Client: The target is regulatory protein GemA, from bacteria: MSRTSMIKVIHIARRDLHLDDDTYRALLGTAVPGKTSCSDMTVNELQHVIKALEAKGFKSKPQRRSKRRMSAPSDVSLKIRAIWKTMFNEGFIRDGSDIALDRFVQRQTRIRNGGAGVSSLEWLRGDAEANFLESLKQWHIRGMKETMLAHRVRLPENPVTGDESRDYDTICSAYADAARRWIK

The starting nanobody, numbered sequentially like the target, is: QVQLQESGGGLVQAGESLRLSCAASGGTFIDYAMGWFRQAPGKEREFVASITGSDRVTYAMDFVKGRFTISRDNSKNTLYLQMNSLKPEDTAVYYCAATDDPINLNRVSAVQYWGQGTQVTVSS

The predicted pose of the binder on its target:
Amino acid sequence: MSRTSMIKVIHIARRDLHLDDDTYRALLGTAVPGKTSCSDMTVNELQHVIKALEAKGFKSKPQRRSKRRMSAPSDVSLKIRAIWKTMFNEGFIRDGSDIALDRFVQRQTRIRNGGAGVSSLEWLRGDAEANFLESLKQWHIRGMKETMLAHRVRLPENPVTGDESRDYDTICSAYADAARRWIK
Amino acid sequence: QVQLQESGGGLVQAGESLRLSCAASGGTFIDYAMGWFRQAPGKEREFVASITGSDRVTYAMDFVKGRFTISRDNSKNTLYLQMNSLKPEDTAVYYCAATDDPINLNRVSAVQYWGQGTQVTVSS
Repeated sequence: MSRTSMIKVIHIARRDLHLDDDTYRALLGTAVPGKTSCSDMTVNELQHVIKALEAKGFKSKPQRRSKRRMSAPSDVSLKIRAIWKTMFNEGFIRDGSDIALDRFVQRQTRIRNGGAGVSSLEWLRGDAEANFLESLKQWHIRGMKETMLAHRVRLPENPVTGDESRDYDTICSAYADAARRWIK
Repeated sequence: QVQLQESGGGLVQAGESLRLSCAASGGTFIDYAMGWFRQAPGKEREFVASITGSDRVTYAMDFVKGRFTISRDNSKNTLYLQMNSLKPEDTAVYYCAATDDPINLNRVSAVQYWGQGTQVTVSS
């Protein structure tokens, strides 16, 4: 990213986070000790400012590429879509559409970070995509465990510790077995 | 980010009515399914009724059907629970709850945001 592009991103972030001048200058001085203006900063220093703004909830939107550069869906993205459909079929989600999933992504990423969310699943990248997958699994696990308990089904246990299993696939298998009694 | 505040609880006689309100702030109200849960002393929190966002589809447990009516006023960012023919068994703390609209708000595990609760006490 160029120096000029980084400065533009910082100005967008200041606006989107509604930072007043005093707060903004304090953030700059914390991120880069001894400096309170972007004009005095190196490229590396500007990157630290952007990371500090991201820690405060700023999310830059990914740049769109031409159609010929669009990649196939990631393995993580495919897992997310599969879990969404499963949760819909199991009655945890009232709308299994891709549009509803995109809205859920946007709200979950906005709520978690206190800023603008990611507008659709295909724009999640790297650690954010993996983190969303794990969050979705936890939503699903909570629903499955609660439903099994409500039907007096014993939860699967870790055979070494005796604690409740934390393995997603184990819980899904136990739920699928039990749920034949109440899912149509 | 979303804050919920209940009101309208109190002490009433069996057979009387109460109307609970829940004021929501933060976020965009119509994007959320809204609902009521209750917790009696020594019991787990249980689902009572919910209403989806802009299409206002309602769900309610059998134990309150015909007696309780859930509604929302999206222009005032307010959820309501009209409770009629109250019984001593309805004595509980009543909680306003919200979740993202695609989530079925029919169990505790579905809730993203809770209110602080309002006490309803129904005497014999």

Consultant: Every structure here, and every gain, loss or tie, is a computed estimate rather than a measurement.

Client: Does P102G+Q112M weaken the nanobody's interaction with the target?

Consultant: Yes, it is predicted to weaken greatly. In the binder's CDR3 loop, P102 touches target W84 and shares a backbone hydrogen bond with target R94, while Q112 rests against target W139. With the edits, the nanobody sits differently: G102 only grazes target D177 and R181, and M112 finds no lasting partner. The starting design remains the running best.

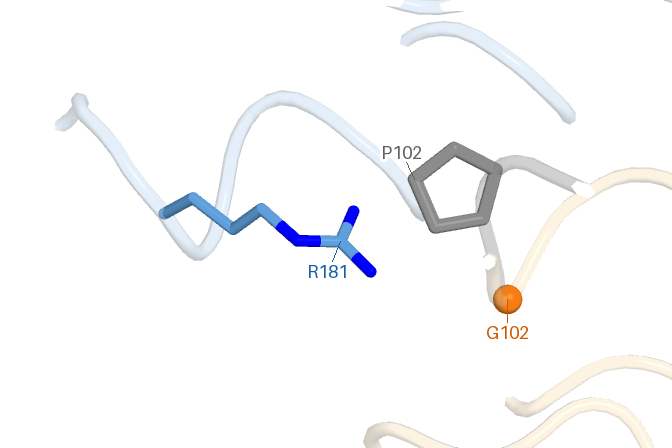
P102G near target R181, with the old binder laid onto the new pose; in close-ups the old side chain is gray, the new one orange and target residues blue. Dashes in these pictures mark polar contacts in a single prediction; the discussion ignores those that don't recur across predictions.

Client: Is the binder improved by P102G+I103F+Q112M?

Consultant: It appears so; predicted binding improves, and this becomes the running best. Binder I103 touches only target F104, whereas F103 also reaches W84, I93 and W139. G102 keeps the backbone bond to target R94 and M112 meets target W139, though binder D55 loses its salt bridge to R94. Only I103F separates this from the previous design, so the ring probably anchors the loop among those hydrophobic residues.

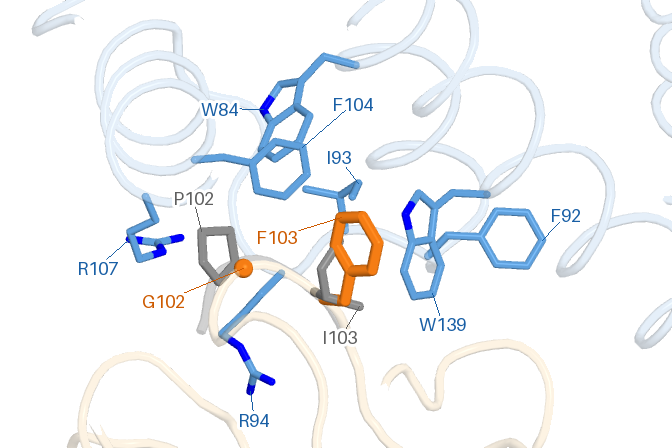
I103F and P102G beside target W84, I93, R94, F104 and W139.

Client: Does D100Q+G102A+V108A make the binder stickier?

Consultant: No, far less sticky in the prediction, with no reliable placement. In the running best, binder D100 forms a salt bridge with target R107, while the backbones of G102 and V108 bond to target R94 and E146. Losing the charge or crowding the loop could each matter, but the edits can't be separated.

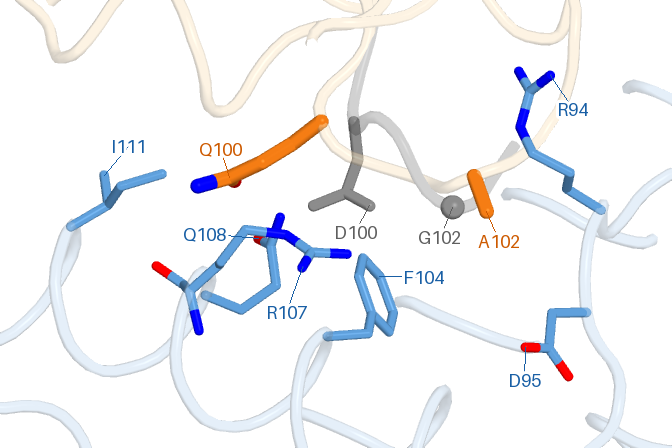
D100Q and G102A laid onto the earlier pose, near target R94, F104 and R107.

Client: Tell me whether I30S+D101E affects binding.

Consultant: It seems to: computed binding improves, and both edits join the running best. Binder position 30, in CDR1, has no steady contact either way. E101 keeps the backbone bond that D101 makes to target R94 and adds a salt bridge to it, plausibly through longer reach. Binder D100 also gains a hydrogen bond to target Q108. Neither edit can be credited alone.

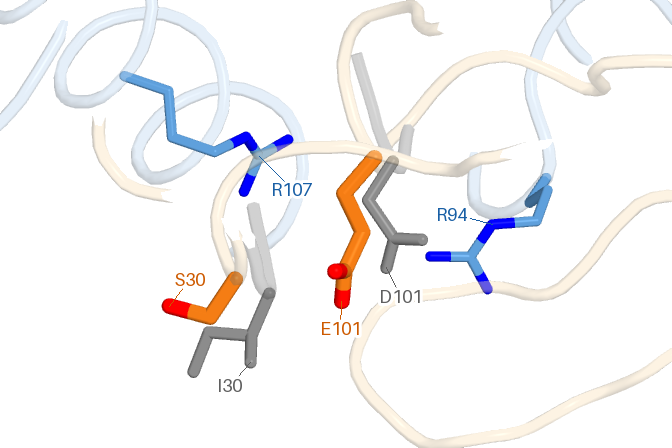
D101E and I30S, with target R94 and R107.

Client: Which direction does binding move with D31S+S109N?

Consultant: Sharply downward, by the prediction. Binder D31 lies against target R107 and pairs with the positive R110; neutral serine merely brushes them. In CDR3, N109 stays against target R142 and E146, but loses the backbone bond to R142 and the side-chain bond to E146 that S109 makes. Either loss could contribute.

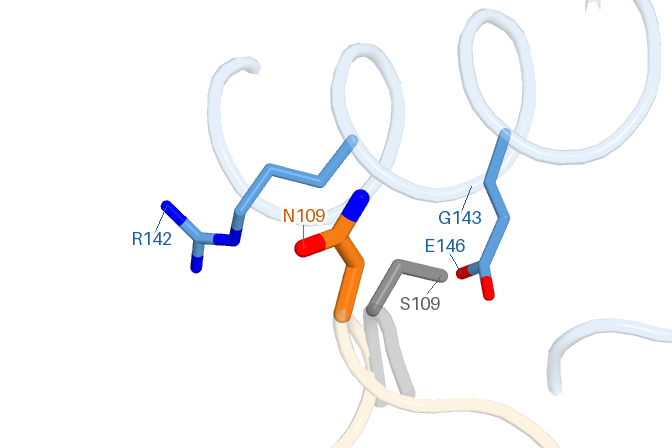
S109N beside target R142, G143 and E146.

Client: Does R56H+R107Y+S109W weaken the interaction?

Consultant: Yes, the modelled interaction weakens. R56H removes a positive CDR2 charge near target R94, which should relieve repulsion. But binder R107 touches target F92 and E146, and tyrosine there holds neither. Bulky W109 adds contact with target F92 and G143, yet the hydrogen bonds from binder positions 108 and 109 to target E146 vanish. The added surface apparently doesn't make up for the losses.

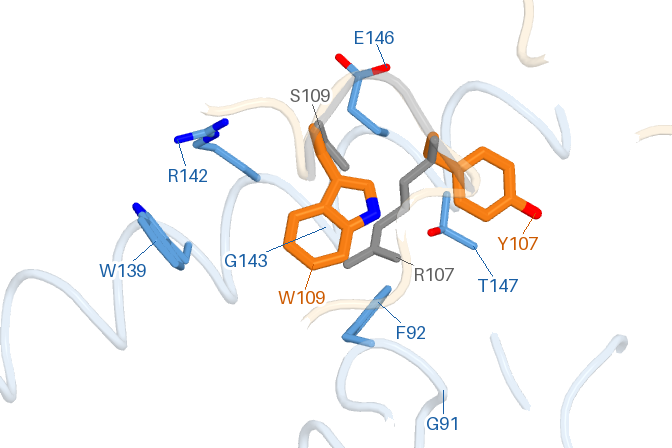
S109W and R107Y near target F92, R142, G143 and E146.

Client: Is the binder improved by D31N+Y32N+D100Q?

Consultant: It appears not; predicted binding is much worse, and the pose is uncertain. Binder Y32 has no steady target contact, but D31 and D100 pair with target R110 and R107, respectively. Amides can hydrogen-bond but lack the charge, so neutralizing the acids is a plausible cause, though Y32N may contribute.

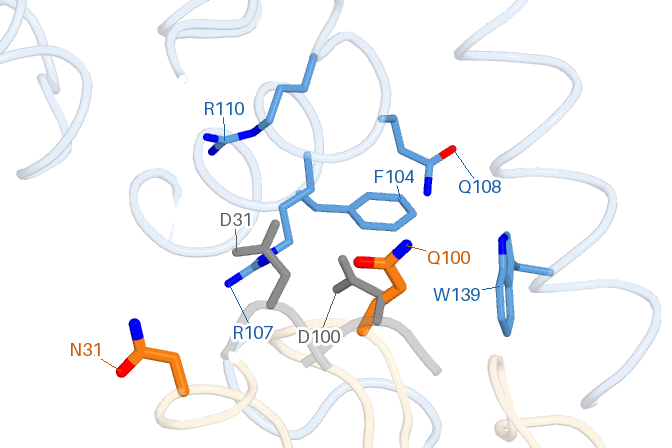
D100Q and D31N near target F104, R107, Q108 and R110.

Client: Does F103Y make the binder stickier?

Consultant: No, it is predicted to be about equally sticky, so phenylalanine stays. Tyrosine sits against the same target residues, I93, F104 and W139, and adds a backbone hydrogen bond to target R94. The shared aromatic ring seems to be what counts.

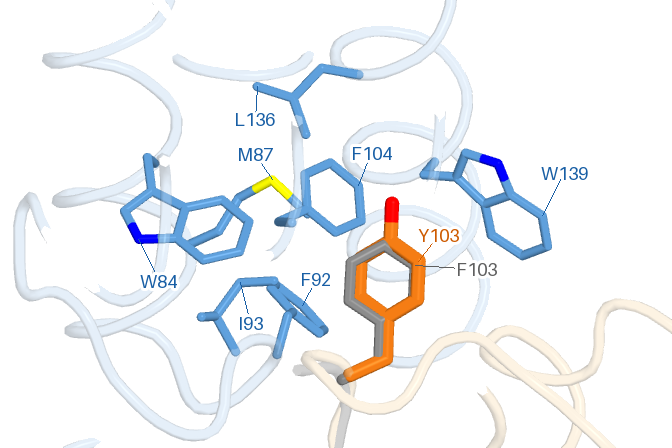
F103Y among target W84, I93, F104 and W139.

Client: Tell me whether E101W+N104I affects binding.

Consultant: It doesn't appear to in the prediction, and neither edit is kept. Binder W101 gives up the salt bridge and backbone bond to target R94 and leans on target R107. Binder I104 loses asparagine's hydrogen bond to target G91, but keeps the backbone pairing with F92 and adds contact with I93. New packing may offset the lost polar bonds.

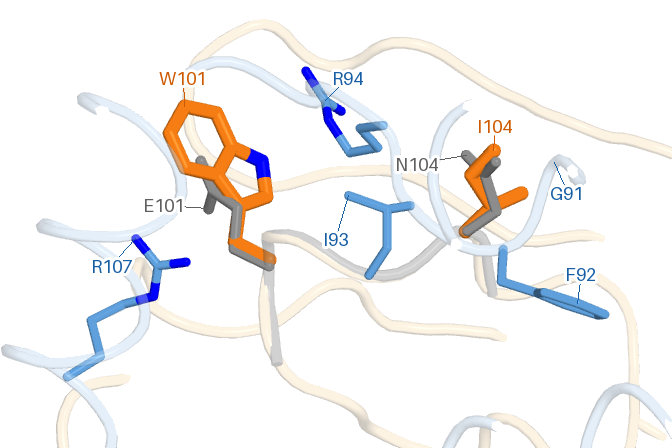
N104I and E101W with target G91, F92, I93, R94 and R107.

Client: Which direction does binding move with E101D+G102P+F103I?

Consultant: Far downward in the model, with no dependable pose. These edits restore the starting residues, shortening the acid that meets target R94, stiffening the loop and removing the ring from target I93, F104 and W139. That fits an anchoring role for binder F103, without isolating it.

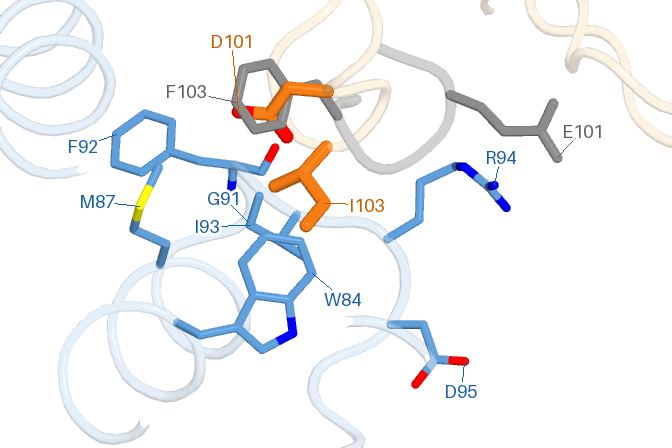
F103I and E101D laid onto the earlier pose, near target W84, I93 and R94.

Client: Does F103S weaken the interaction?

Consultant: Yes, the predicted weakening is large. Serine keeps contact with target W139 but loses I93 and F104. As a lone edit, it shows how much this position matters: a small polar side chain presumably leaves bare the hydrophobic patch that phenylalanine or tyrosine covers.

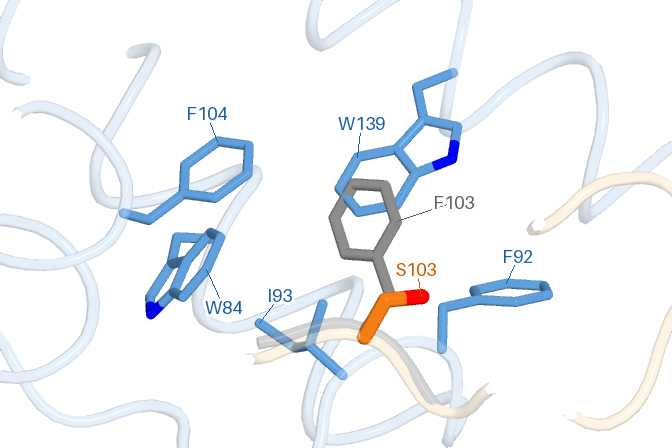
F103S near target I93, F104 and W139.

Client: Is the binder improved by D100E?

Consultant: It appears not; computed binding worsens. Glutamate retains the contact with target F104 and the salt bridge to target R107, but loses the hydrogen bond to Q108. Binder D31 also loses its bridge to target R110, despite new CDR3 contacts with target W84, D95 and F104. The longer acid seems to shift the fit, so length matters as well as charge.

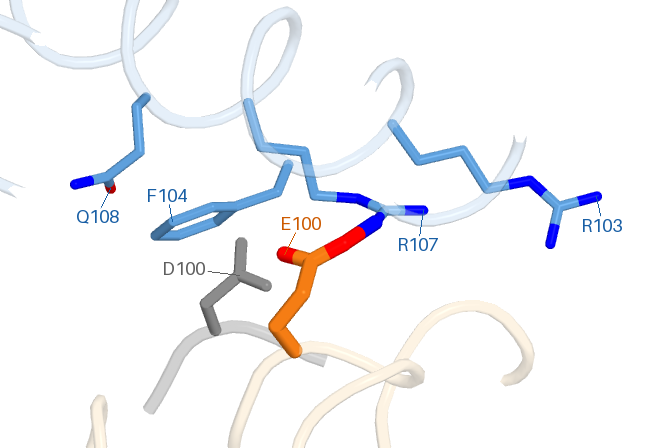
D100E beside target F104, R107 and Q108.

Client: Does D31P+Y32H make the binder stickier?

Consultant: No, it is modelled as much less sticky, and its placement is unreliable. Proline removes the binder acid facing target R107 and R110 and may distort CDR1. Y32 has no steady contact to lose, though it might support the loop. Each design replacing D31 so far fares badly, but always with other edits present.

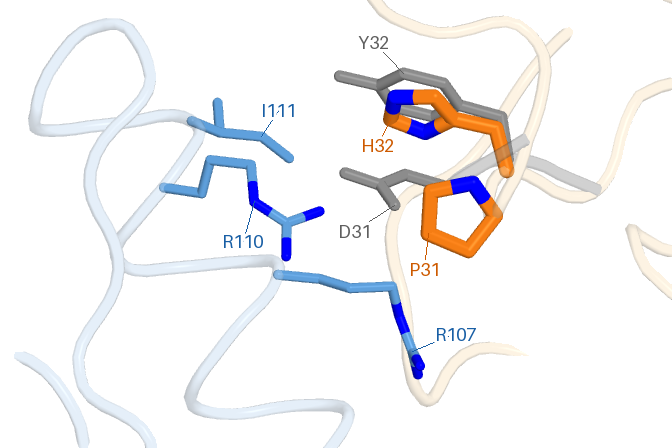
D31P and Y32H laid onto the earlier pose, near target R107, R110 and I111.

Client: Tell me whether V57S affects binding.

Consultant: It seems to: predicted binding improves, making this the running best. Neither valine nor serine at this CDR2 position holds a target contact. Elsewhere, binder R107 gains a salt bridge to target E146, and binder E101 settles against target R107. Any effect looks indirect, and the contacts don't reveal how it arises.

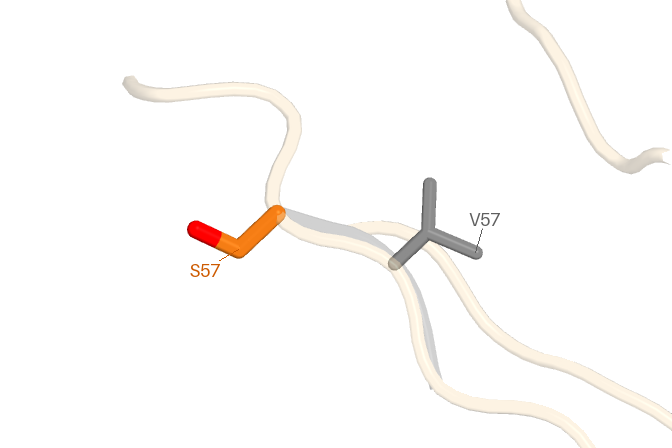
V57S, with no target residue close enough to be drawn.

Client: Which direction does binding move with T52S?

Consultant: Nowhere; the prediction stays about flat, and threonine remains. In CDR2, T52 rests against target R94, which the smaller serine only skims. Binder S109 also loses its backbone bond to target R142. Neither contact seems decisive.

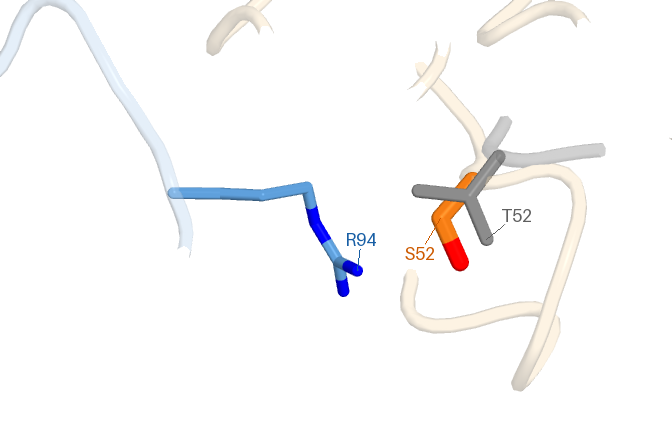
T52S beside target R94.

Client: Does F103R+R107D weaken the interaction?

Consultant: Yes, it is expected to weaken greatly, and no trustworthy pose emerges. F103R replaces the ring against target I93, F104 and W139 with a charged side chain. R107D turns the binder's partner for target E146 into an acid that would repel it. Both are plausible causes.

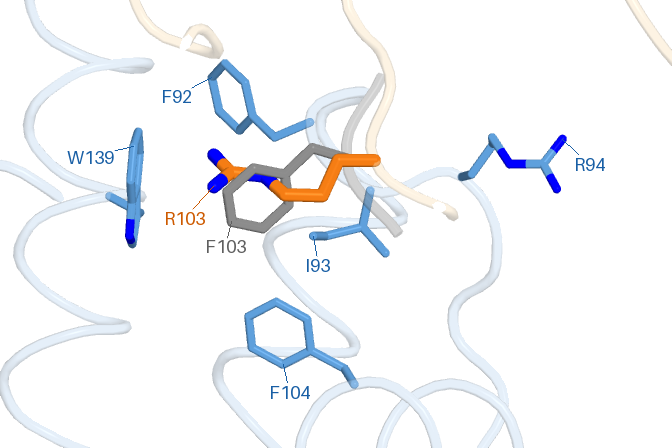
F103R laid onto the earlier pose, near target I93, F104 and W139.

Client: Is the binder improved by T52Q?

Consultant: It appears not; predicted binding is about the same, so the edit isn't kept. Glutamine lies against target R94 as threonine does, and binder S109 again loses its backbone bond to target R142. This position seems tolerant of polar side chains of different sizes.

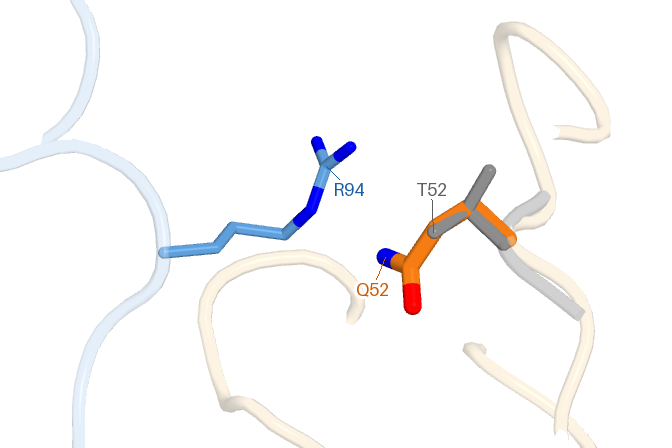
T52Q beside target R94.

Client: Which design is best overall?

Consultant: The one carrying I30S+V57S+D101E+P102G+I103F+Q112M, predicted to bind far better than the start, with a confidently modelled interface: QVQLQESGGGLVQAGESLRLSCAASGGTFSDYAMGWFRQAPGKEREFVASITGSDRSTYAMDFVKGRFTISRDNSKNTLYLQMNSLKPEDTAVYYCAATDEGFNLNRVSAVMYWGQGTQVTVSS

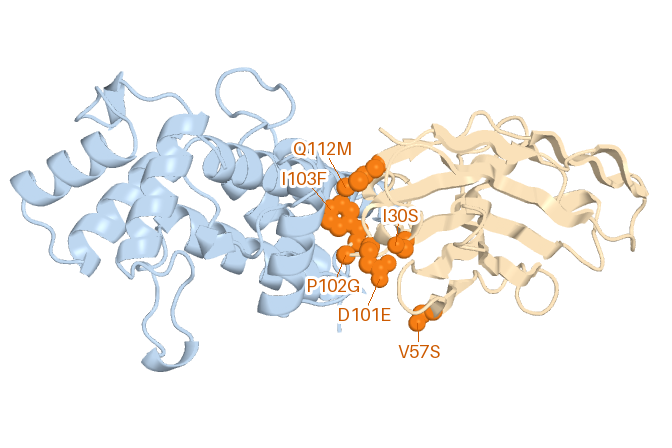
The whole final complex, with the target pale blue, the binder pale orange and side chains that differ from the start as orange spheres.

Client: What does this target want from a binder?

Consultant: Most clearly, the predictions favor an aromatic ring at binder position 103, phenylalanine or tyrosine, against target I93, F104 and W139. They also favor acids facing the target's arginines: aspartate at binder 100 for R107 and, less directly shown, at 31 for R110. Glutamate at binder 101 suits target R94, although tryptophan there ties when paired with N104I.

Binder G102 and N104 pair backbone to backbone with target R94 and F92, and M112 rests on target W139. On the helix carrying target E146, the favored arrangement is a positive arginine at binder 107 and a small, hydrogen-bonding serine at 109, though neither is varied alone. Serine at binder 57 is favored without direct contact, and position 52 is forgiving.

The predictions argue against shrinking the ring at binder 103 or lengthening the acid at 100. From combined edits, they also caution against neutralizing binder D31 or D100, putting a charge at 103, enlarging S109, or placing an acid opposite target E146.